# A nanobody against a Variovorax monooxygenase

The target is an antibiotic biosynthesis monooxygenase from Variovorax, or possibly one domain of it. Structures here are computed, not measured, and every verdict on binding is a prediction drawn from the modeled interface.

Target sequence: MIIVTGHAIAREGADEAMQKLAVEHVLRSRAEPGCVSHEVCRDVQQPQRFVFVERWRDMAALQAHFQVEASRQFAKSMAQLSDGRPEMAIYQAEAVKLA

Starting nanobody: QVQLVESGGGLVQAGGSLRLSCAASGSISSIVVIGWYRQAPGKQREVVATSFRDGSTSYADSVKGRFTISRDNDKNTVDLQMNNLKPEDTADYYCRAGAISGTLKAYEYWGQGTQVTVSS

In silico complex, binder last:
């Protein structure tokens, strides 16, 4: 399983526009083959900070996601609305069971 | 509020065809994505085909070239044409819509499903 974490800080006055783009992106991404989950949250301690958590079946599914034109436009729009550079990290992961 | 009603499921021989239809009603202008999912017994639910508001489509690798999703905005329907059906296509098929309200809230809606059985 592939886990993706992402972070973006909305510049002053941009958080509503960022929320709209983020919600649209999540709904589109959830409908892609191999998307296990895709979520966006606002950081309660830093409300301008948006946090993405994604799970993809494999790297091929994530790579196909990066080729979606709407996802490419989302990345460009997010960069324009952000204070600083949006961040992303990609992990190869396996679920760990306790007990 | 959006309601989704599927139709067109049934029993078909391998190599045959079926056309599923999903009729959407209610606040349909809020829909940003709509598509078809399936769940076979004992398996995870998976996306089959998706229609995006911008007119683009996507397909699971297992159905590419055999299934075609189409949208009719006048009838508010999303159809799945399934050709060259295989026994592994046997599943419950569900219509799913993602929508955004004017308050920027996201909503997901599901139909009740329609059963497709492909006999060998």
């Amino acid at each position: 399983m592939i886990i993706v974490t992402g972070h973006a800080i909305a510049r002053e006055g941009a958080d509503e526009a960022m929320q709209k783009l983020a919600v649209e992106h999540v709904l589109r991404s959830r409908a892609e083959p191999g998307c296990v989950s895709h979520e966006v949250c606002r950081d309660v301690q830093q409300p301008q900070r948006f946090v993405f958590v994604e799970r993809w079946r494999d790297m091929a599914a994530l790579q196909a996601h990066f080729q979606v034109e709407a996802s490419r436009q989302f990345a460009k729009s997010m960069a324009q609305l952000s204070d600083g550079r949006p961040e992303m990290a990609i992990y190869q992961a396996e679920a760990v069971k306790l007990a | 509020q959006v309601q989704l009603v599927e139709s067109g499921g049934g029993l078909v021989q391998a190599g045959g065809s079926l056309r599923l239809s999903c009729a959407a009603s209610g606040s349909i202008s809020s829909i940003v994505v709509i598509g078809w999912y399936r769940q076979a017994p004992g398996k995870q639910r998976e996306v089959v085909a998706t229609s995006f508001r911008d007119g683009s489509t996507s397909y699971a690798d297992s159905v590419k070239g055999r299934f075609t999703i189409s949208r009719d905005n006048d009838k508010n329907t999303v159809d799945l044409q399934m050709n060259n059906l295989k026994p592994e296509d046997t599943a419950d098929y569900y219509c799913r819509a993602g929508a955004i309200s004017g308050t920027l809230k996201a909503y997901e809606y599901w139909g009740q499903g329609t059963q497709v059985t492909v006999s060998s």

Numbering runs sequentially along each chain, without an antibody scheme. The starting binder lies along a target helix and the loop after it. Its CDR3 meets the helix from Glu16 to Arg30, and its CDR1 rests against target Leu27. CDR2 covers target Arg28 and Ala31, while framework residues Tyr37 and Val47 reach the target's Arg30 backbone and Pro33, respectively.

Each mutant is built from and compared with the template, the best design up to that point.

## The binding loops and the target helix

Q: Binder Val33 in CDR1 rests on target Leu27, and Ile100 in CDR3 lies across target Val23, Glu24 and Leu27. Is V33A/I100L an upgrade?

A: No, the prediction is more of a sidegrade, and the template stays. Both positions let go of Leu27, though Leu100 keeps Val23 and Glu24. Binder Val47 and Phe52 settle against target Ala31, which may compensate.

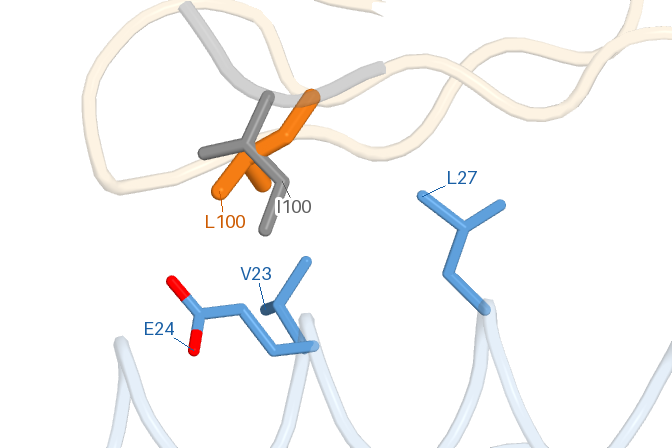
I100L beside target Val23, Glu24 and Leu27, with the old side chain gray, the new one orange and target residues blue. Throughout, dashed lines are the polar contacts of just the one model drawn; the text follows the consensus of the predictions, so the two can differ.

Q: Binder Ser56 in CDR2 has no stable contact with the target. Is this binder improved by S56E?

A: It appears not; predicted binding is about the same. The glutamate finds no partner either, so its charge presumably matters little.

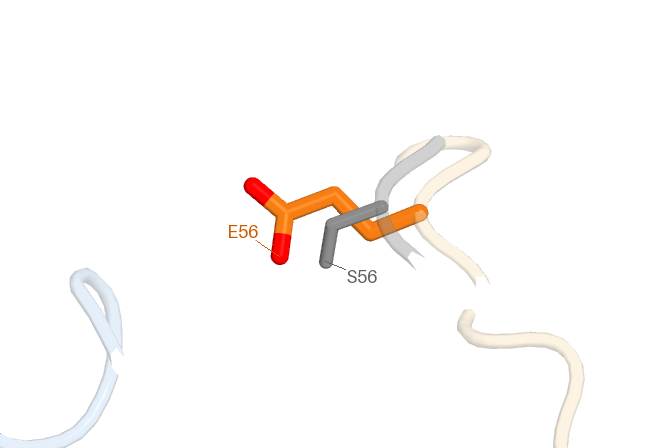
S56E, with no target residue near enough to draw.

Q: Binder Gly98 in CDR3 grazes target Leu27. True or false: relative to the template, G98L would favor binding.

A: False; it is predicted to disfavor binding strongly. The mutant has no reliable docked position. Glycine may be needed because space is tight, or because the loop depends on its backbone flexibility.

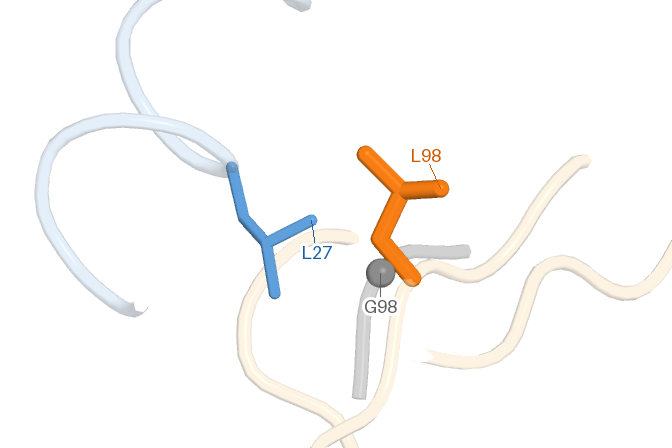
G98L next to target Leu27.

Q: Binder Arg96, at the base of CDR3, only brushes target Arg30. How does R96P change affinity?

A: It probably lowers it sharply, and the modeled complex becomes uncertain. So faint a contact hardly explains this. The arginine may support the binder's own structure, and proline also removes a backbone hydrogen-bond donor.

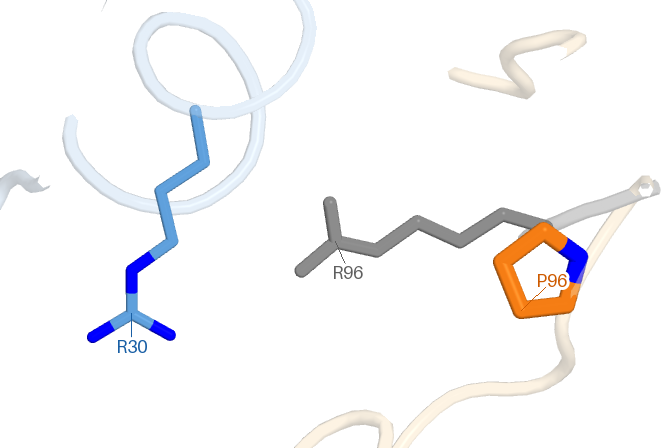
R96P near target Arg30, with the mutant laid onto the template's pose.

## CDR2 and the target's loops

Q: Binder Ser58 in CDR2 just reaches target Ala31 and Pro33. With S58M, is binding tightened or loosened?

A: Tightened, by the look of the model, and this mutant becomes the template. Met58 lies against target Glu32, Pro33 and Val68, and binder Val33 and Val47 gain contacts nearby. A long, flexible, nonpolar side chain seems to cover surface that serine leaves open.

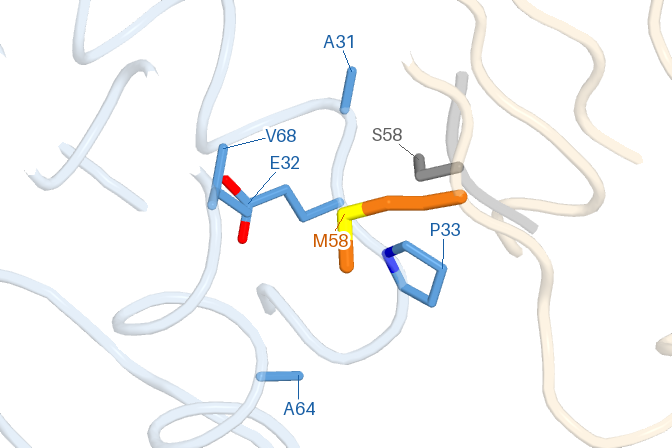
S58M among target Ala31, Glu32, Pro33, Ala64 and Val68.

Q: With Met58 in place, binder Ser56 still has no steady partner. Could you tell me whether S56E now tends to improve or spoil binding?

A: It seems to do neither in the prediction and is not kept. Glu56 now meets target Val68 and hydrogen-bonds to the Glu69 backbone. The cost of taking water away from a charged group may cancel that gain.

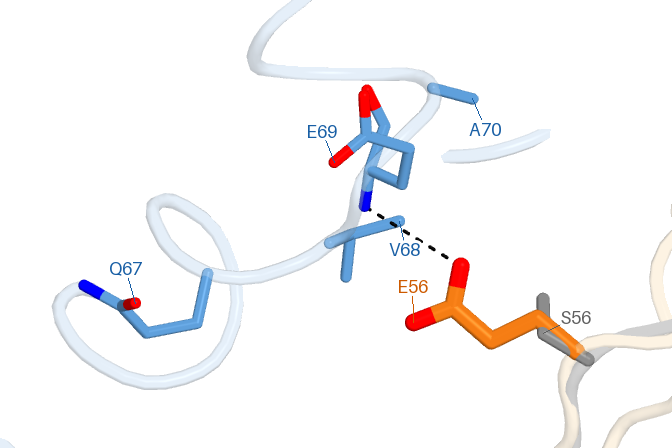
S56E beside target Gln67, Val68, Glu69 and Ala70.

Q: Binder Arg53 in CDR2 forms a salt bridge with target Glu24. Is R53K an upgrade?

A: No, it is an expected sidegrade. Lysine makes no lasting contact, and binder Tyr37 loses its hydrogen bond to the target's Arg30 backbone. Neither link appears to contribute much.

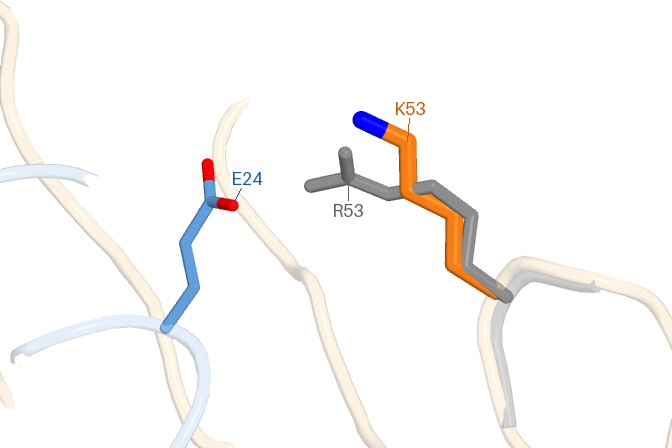
R53K near target Glu24.

## Along the helix, from Glu16 to Arg30

Q: In CDR3, binder Leu104 sits against target Gln19 and Lys20, and Ala106 against target Leu27. Is this binder improved by L104F/A106G?

A: It appears so in the model, and both substitutions enter the template. Phe104 lies against target Glu16 and Lys20, and its backbone hydrogen-bonds to Gln19. Gly106 skims target Val23 and Leu27, while binder Ile100 trades Leu27 for Lys20. The ring may cover more helix as glycine lets the loop settle, but the credit cannot be divided.

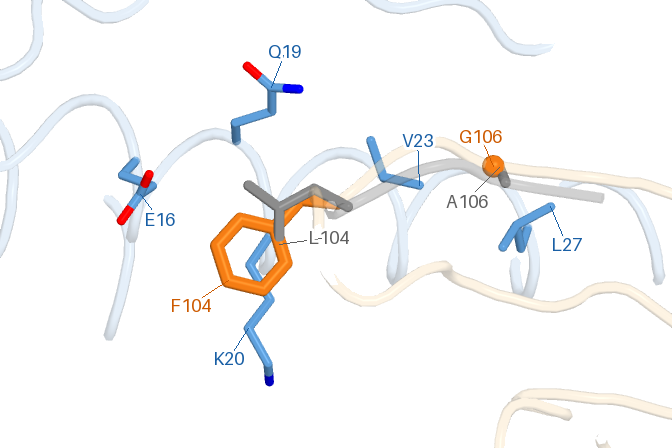
L104F/A106G along target Glu16, Gln19, Lys20, Val23 and Leu27.

Q: Binder Arg53 now only grazes target Glu24. True or false: relative to the template, R53T would favor binding.

A: False; predicted binding is essentially unaffected. Threonine stays clear of the target, and binder Val32 slips off Glu24. As with lysine, the result suggests that this arginine is dispensable.

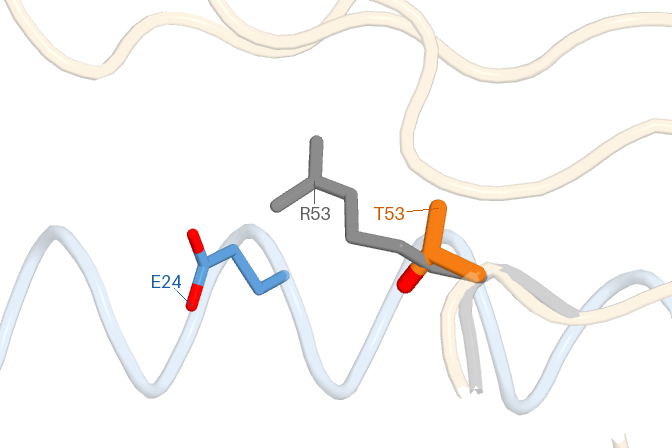
R53T near target Glu24.

Q: Binder Gly106 lightly touches target Val23 and Leu27. How does G106K change affinity?

A: It probably lowers it, according to the model. Lysine finds no stable partner, and binder Phe104 loses target Lys20, although binder Ile100 and Tyr107 gain contact with Leu27. A long side chain here may force CDR3 into a poorer arrangement.

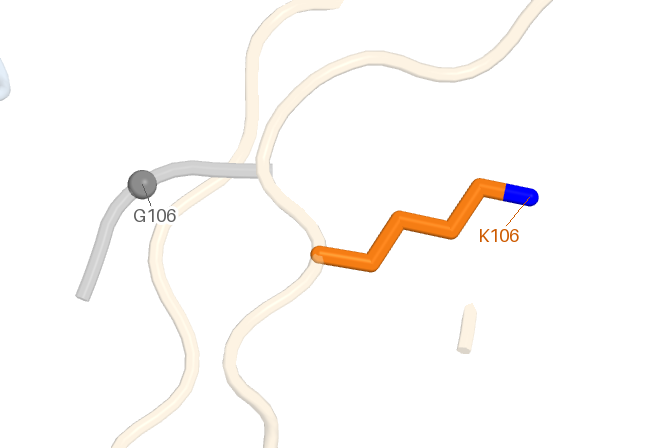
G106K, with the template laid onto the mutant's pose and no target residue near enough to draw.

Q: Binder Glu108 in CDR3 touches target Leu27 and forms a salt bridge with target Arg30. With E108Y, is binding tightened or loosened?

A: Tightened, going by the prediction, so Tyr108 joins the template. It rests against both residues and hydrogen-bonds to the Leu27 backbone. A broad ring with a hydroxyl apparently suits this spot better than a charge pair. The gain comes even though binder Tyr37 loses its hydrogen bond, Val47 leaves target Glu32, and Met58 leaves target Val68.

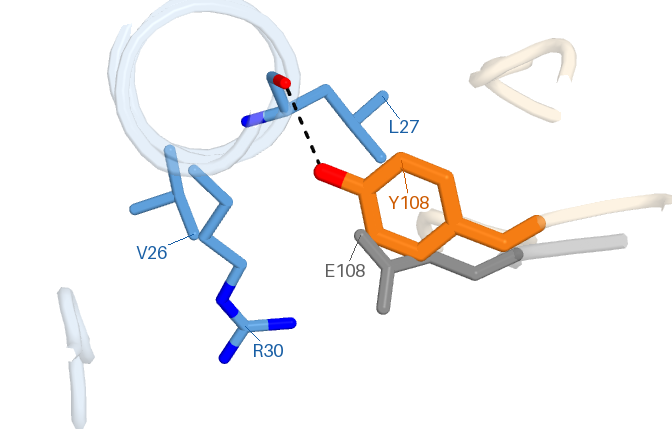
E108Y beside target Val26, Leu27 and Arg30.

Q: Binder Val33 now contacts target Leu27, Arg28 and Ala31, while Phe104 covers target Glu16, Gln19 and Lys20. Could you tell me whether V33A/F104L tends to improve or spoil binding?

A: It is predicted to spoil it badly. Ala33 keeps only a trace of contact with Ala31. Leu104 retains its neighbors but loses the backbone hydrogen bond to Gln19, and binder Tyr108 loses its bond to Leu27. Smaller side chains may loosen both patches, but neither can be blamed alone, and V33A is tolerated in the earlier pairing with I100L.

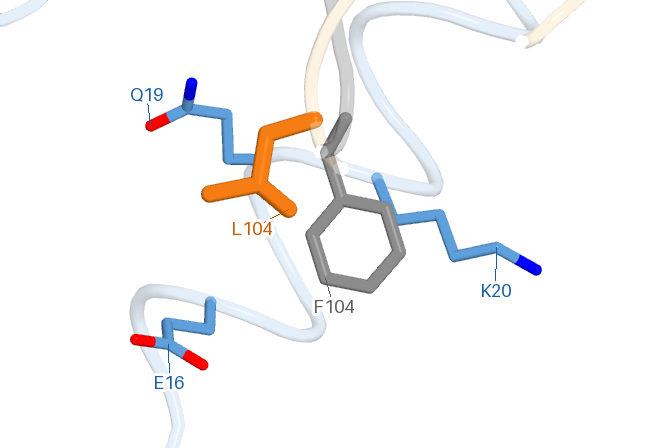
F104L against target Glu16, Gln19 and Lys20.

Q: Binder Phe104 spans target Glu16, Gln19 and Lys20, with its backbone bonded to Gln19. Is F104D an upgrade?

A: No, it is a predicted downgrade. Aspartate touches and hydrogen-bonds to Gln19 but gives up Glu16 and Lys20. Despite its charged residues, this patch seems to reward broad coverage over a small polar group.

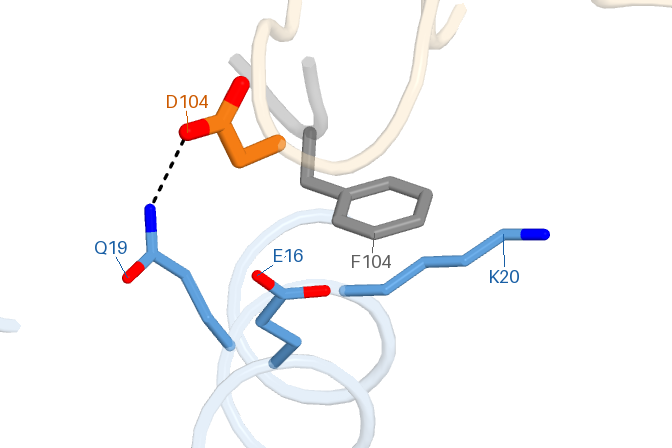
F104D near target Glu16, Gln19 and Lys20.

## Around target Leu27 and Ala31

Q: Binder Asp54 in CDR2 brushes target Glu69 and Ala70, and Gly106 skims target Val23 and Leu27. Is this binder improved by D54T/G106R?

A: It appears not; predicted binding worsens greatly, with no dependable placement on the target. Given the lysine result, a bulky residue at 106 is a reasonable suspect, but D54T is not tested separately.

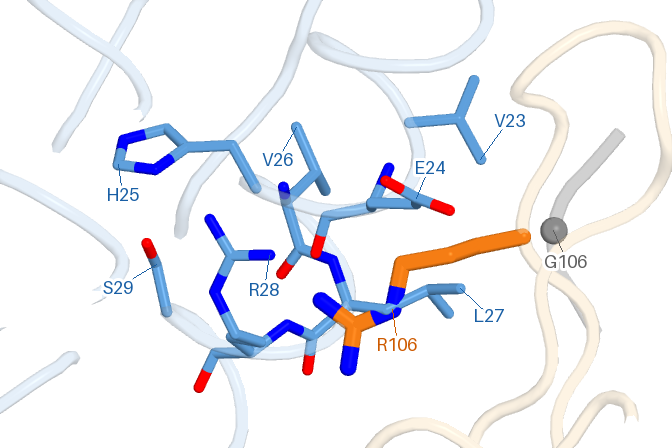
G106R beside target Val23 through Ser29, with the mutant laid onto the template's pose.

Q: Binder Arg96 makes glancing contact with target Arg30 and Ala31. True or false: relative to the template, R96D would favor binding.

A: False; it is expected to disfavor binding heavily, and no clear binding arrangement emerges. An acid might seem a good partner for Arg30, yet it fares as poorly as proline. Both results fit a structural role for the arginine, though the contacts do not reveal one.

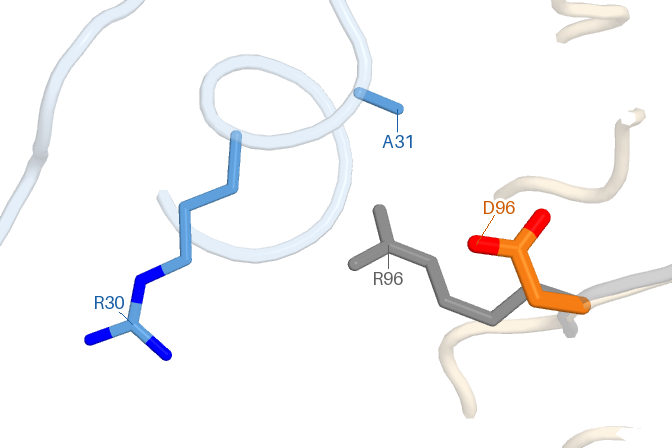
R96D near target Arg30 and Ala31, with the mutant laid onto the template's pose.

Q: Binder Thr50 in CDR2 sits against target Ala31 and hydrogen-bonds to its backbone, while Lys105 in CDR3 grazes target Val23. How does T50Y/K105F change affinity?

A: In the model, it lowers it steeply. Tyr50 touches Ala31 without the hydrogen bond, and Phe105 finds no partner. Binder Val33 loses target Leu27 and Arg28, and Val47 loses target Pro33, suggesting a shifted interface. This pair alone cannot show which substitution is responsible.

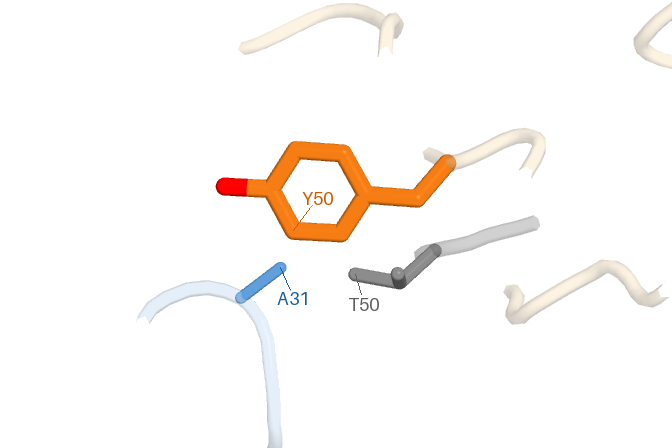
T50Y against target Ala31.

Q: Binder Gly98 still lies at the edge of target Leu27. With G98R, is binding tightened or loosened?

A: Greatly loosened, by the look of the prediction, which leaves the binder's position unresolved. Nonpolar leucine and charged arginine both do badly, pointing to size or loop geometry more than chemistry.

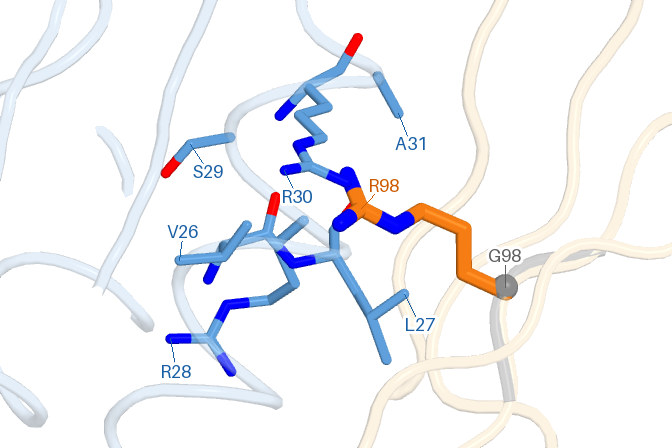
G98R beside target Val26 through Ala31, with the mutant laid onto the template's pose.

Q: Binder Thr50 holds target Ala31 by close contact and a bond to its backbone. Could you tell me whether T50Y alone tends to improve or spoil binding?

A: It tends to spoil predicted binding severely, even without K105F. The hydrogen bond again disappears, and distant contacts suffer too, including the bond from binder Phe104 to target Gln19. A restored salt bridge from binder Arg53 to target Glu24 does not rescue it. Tyrosine is probably too large to sit where threonine does.

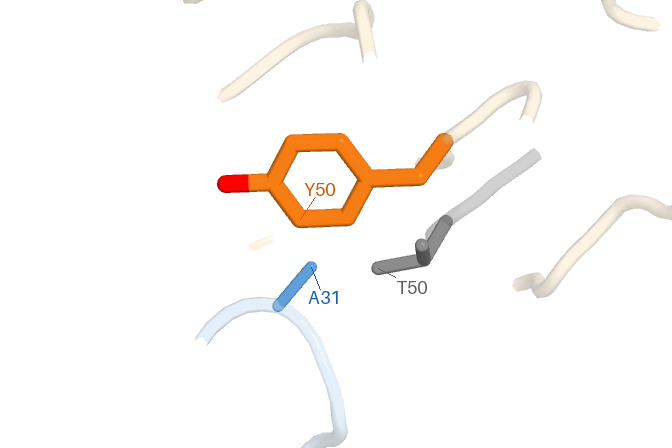
T50Y on its own, next to target Ala31.

Q: Binder Ala99 in CDR3 lightly contacts target Leu27. Is A99R an upgrade?

A: No, it is a computed sidegrade, and the template stands. Arginine makes the same faint contact. Unlike its neighbor at 98, this position seems to have room for a long side chain.

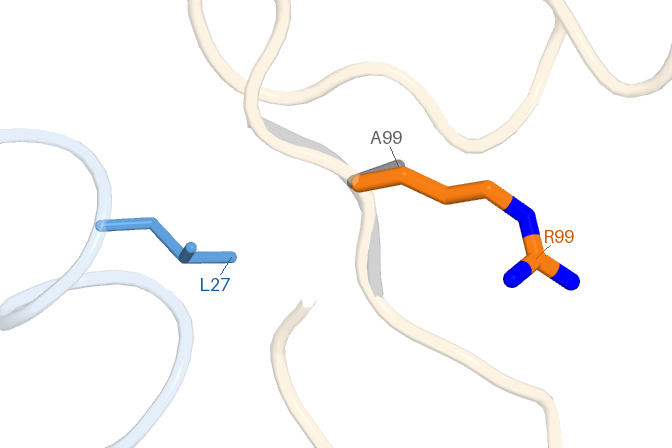
A99R near target Leu27.

## What this target wants

The best design carries S58M/L104F/A106G/E108Y. Its modeled interface is confident, and it is predicted to bind far better than the start.

Final sequence: QVQLVESGGGLVQAGGSLRLSCAASGSISSIVVIGWYRQAPGKQREVVATSFRDGSTMYADSVKGRFTISRDNDKNTVDLQMNNLKPEDTADYYCRAGAISGTFKGYYYWGQGTQVTVSS

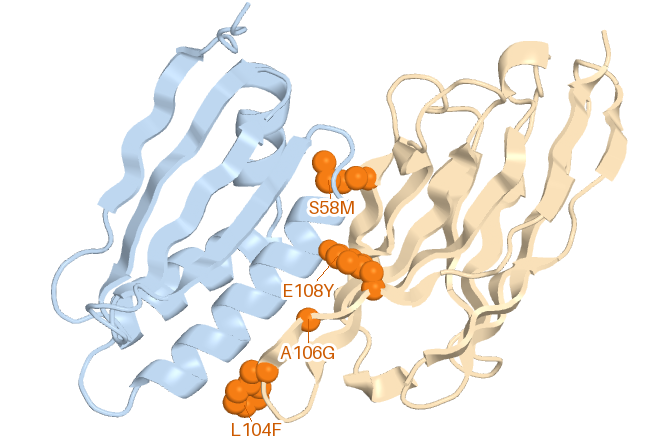
The final complex, with the target pale blue, the binder pale orange and side chains that differ from the start as orange spheres.

The predictions favor broad, mostly nonpolar coverage of the target helix and its adjoining loop. Aromatic rings suit both ends of the helix, with binder Phe104 over target Glu16, Gln19 and Lys20, and Tyr108 over target Leu27 and Arg30. Between them, binder Val32, Val33, Phe52 and Ile100 supply hydrophobic contact. At the loop, the predictions favor a small hydrogen-bonding residue, binder Thr50, against target Ala31, and a long nonpolar one, Met58, over target Glu32 and Pro33, with framework Val47 alongside.

They also favor keeping binder Gly98, Gly106 and Arg96, although these hardly touch the target. They disfavor bulk at binder positions 50, 98 and 106, proline or aspartate at 96, aspartate at 104, and shrinking 33 and 104 together. The substitutions tried at 53, 56 and 99 make little computed difference, and neither salt bridge, to target Glu24 or Arg30, appears necessary.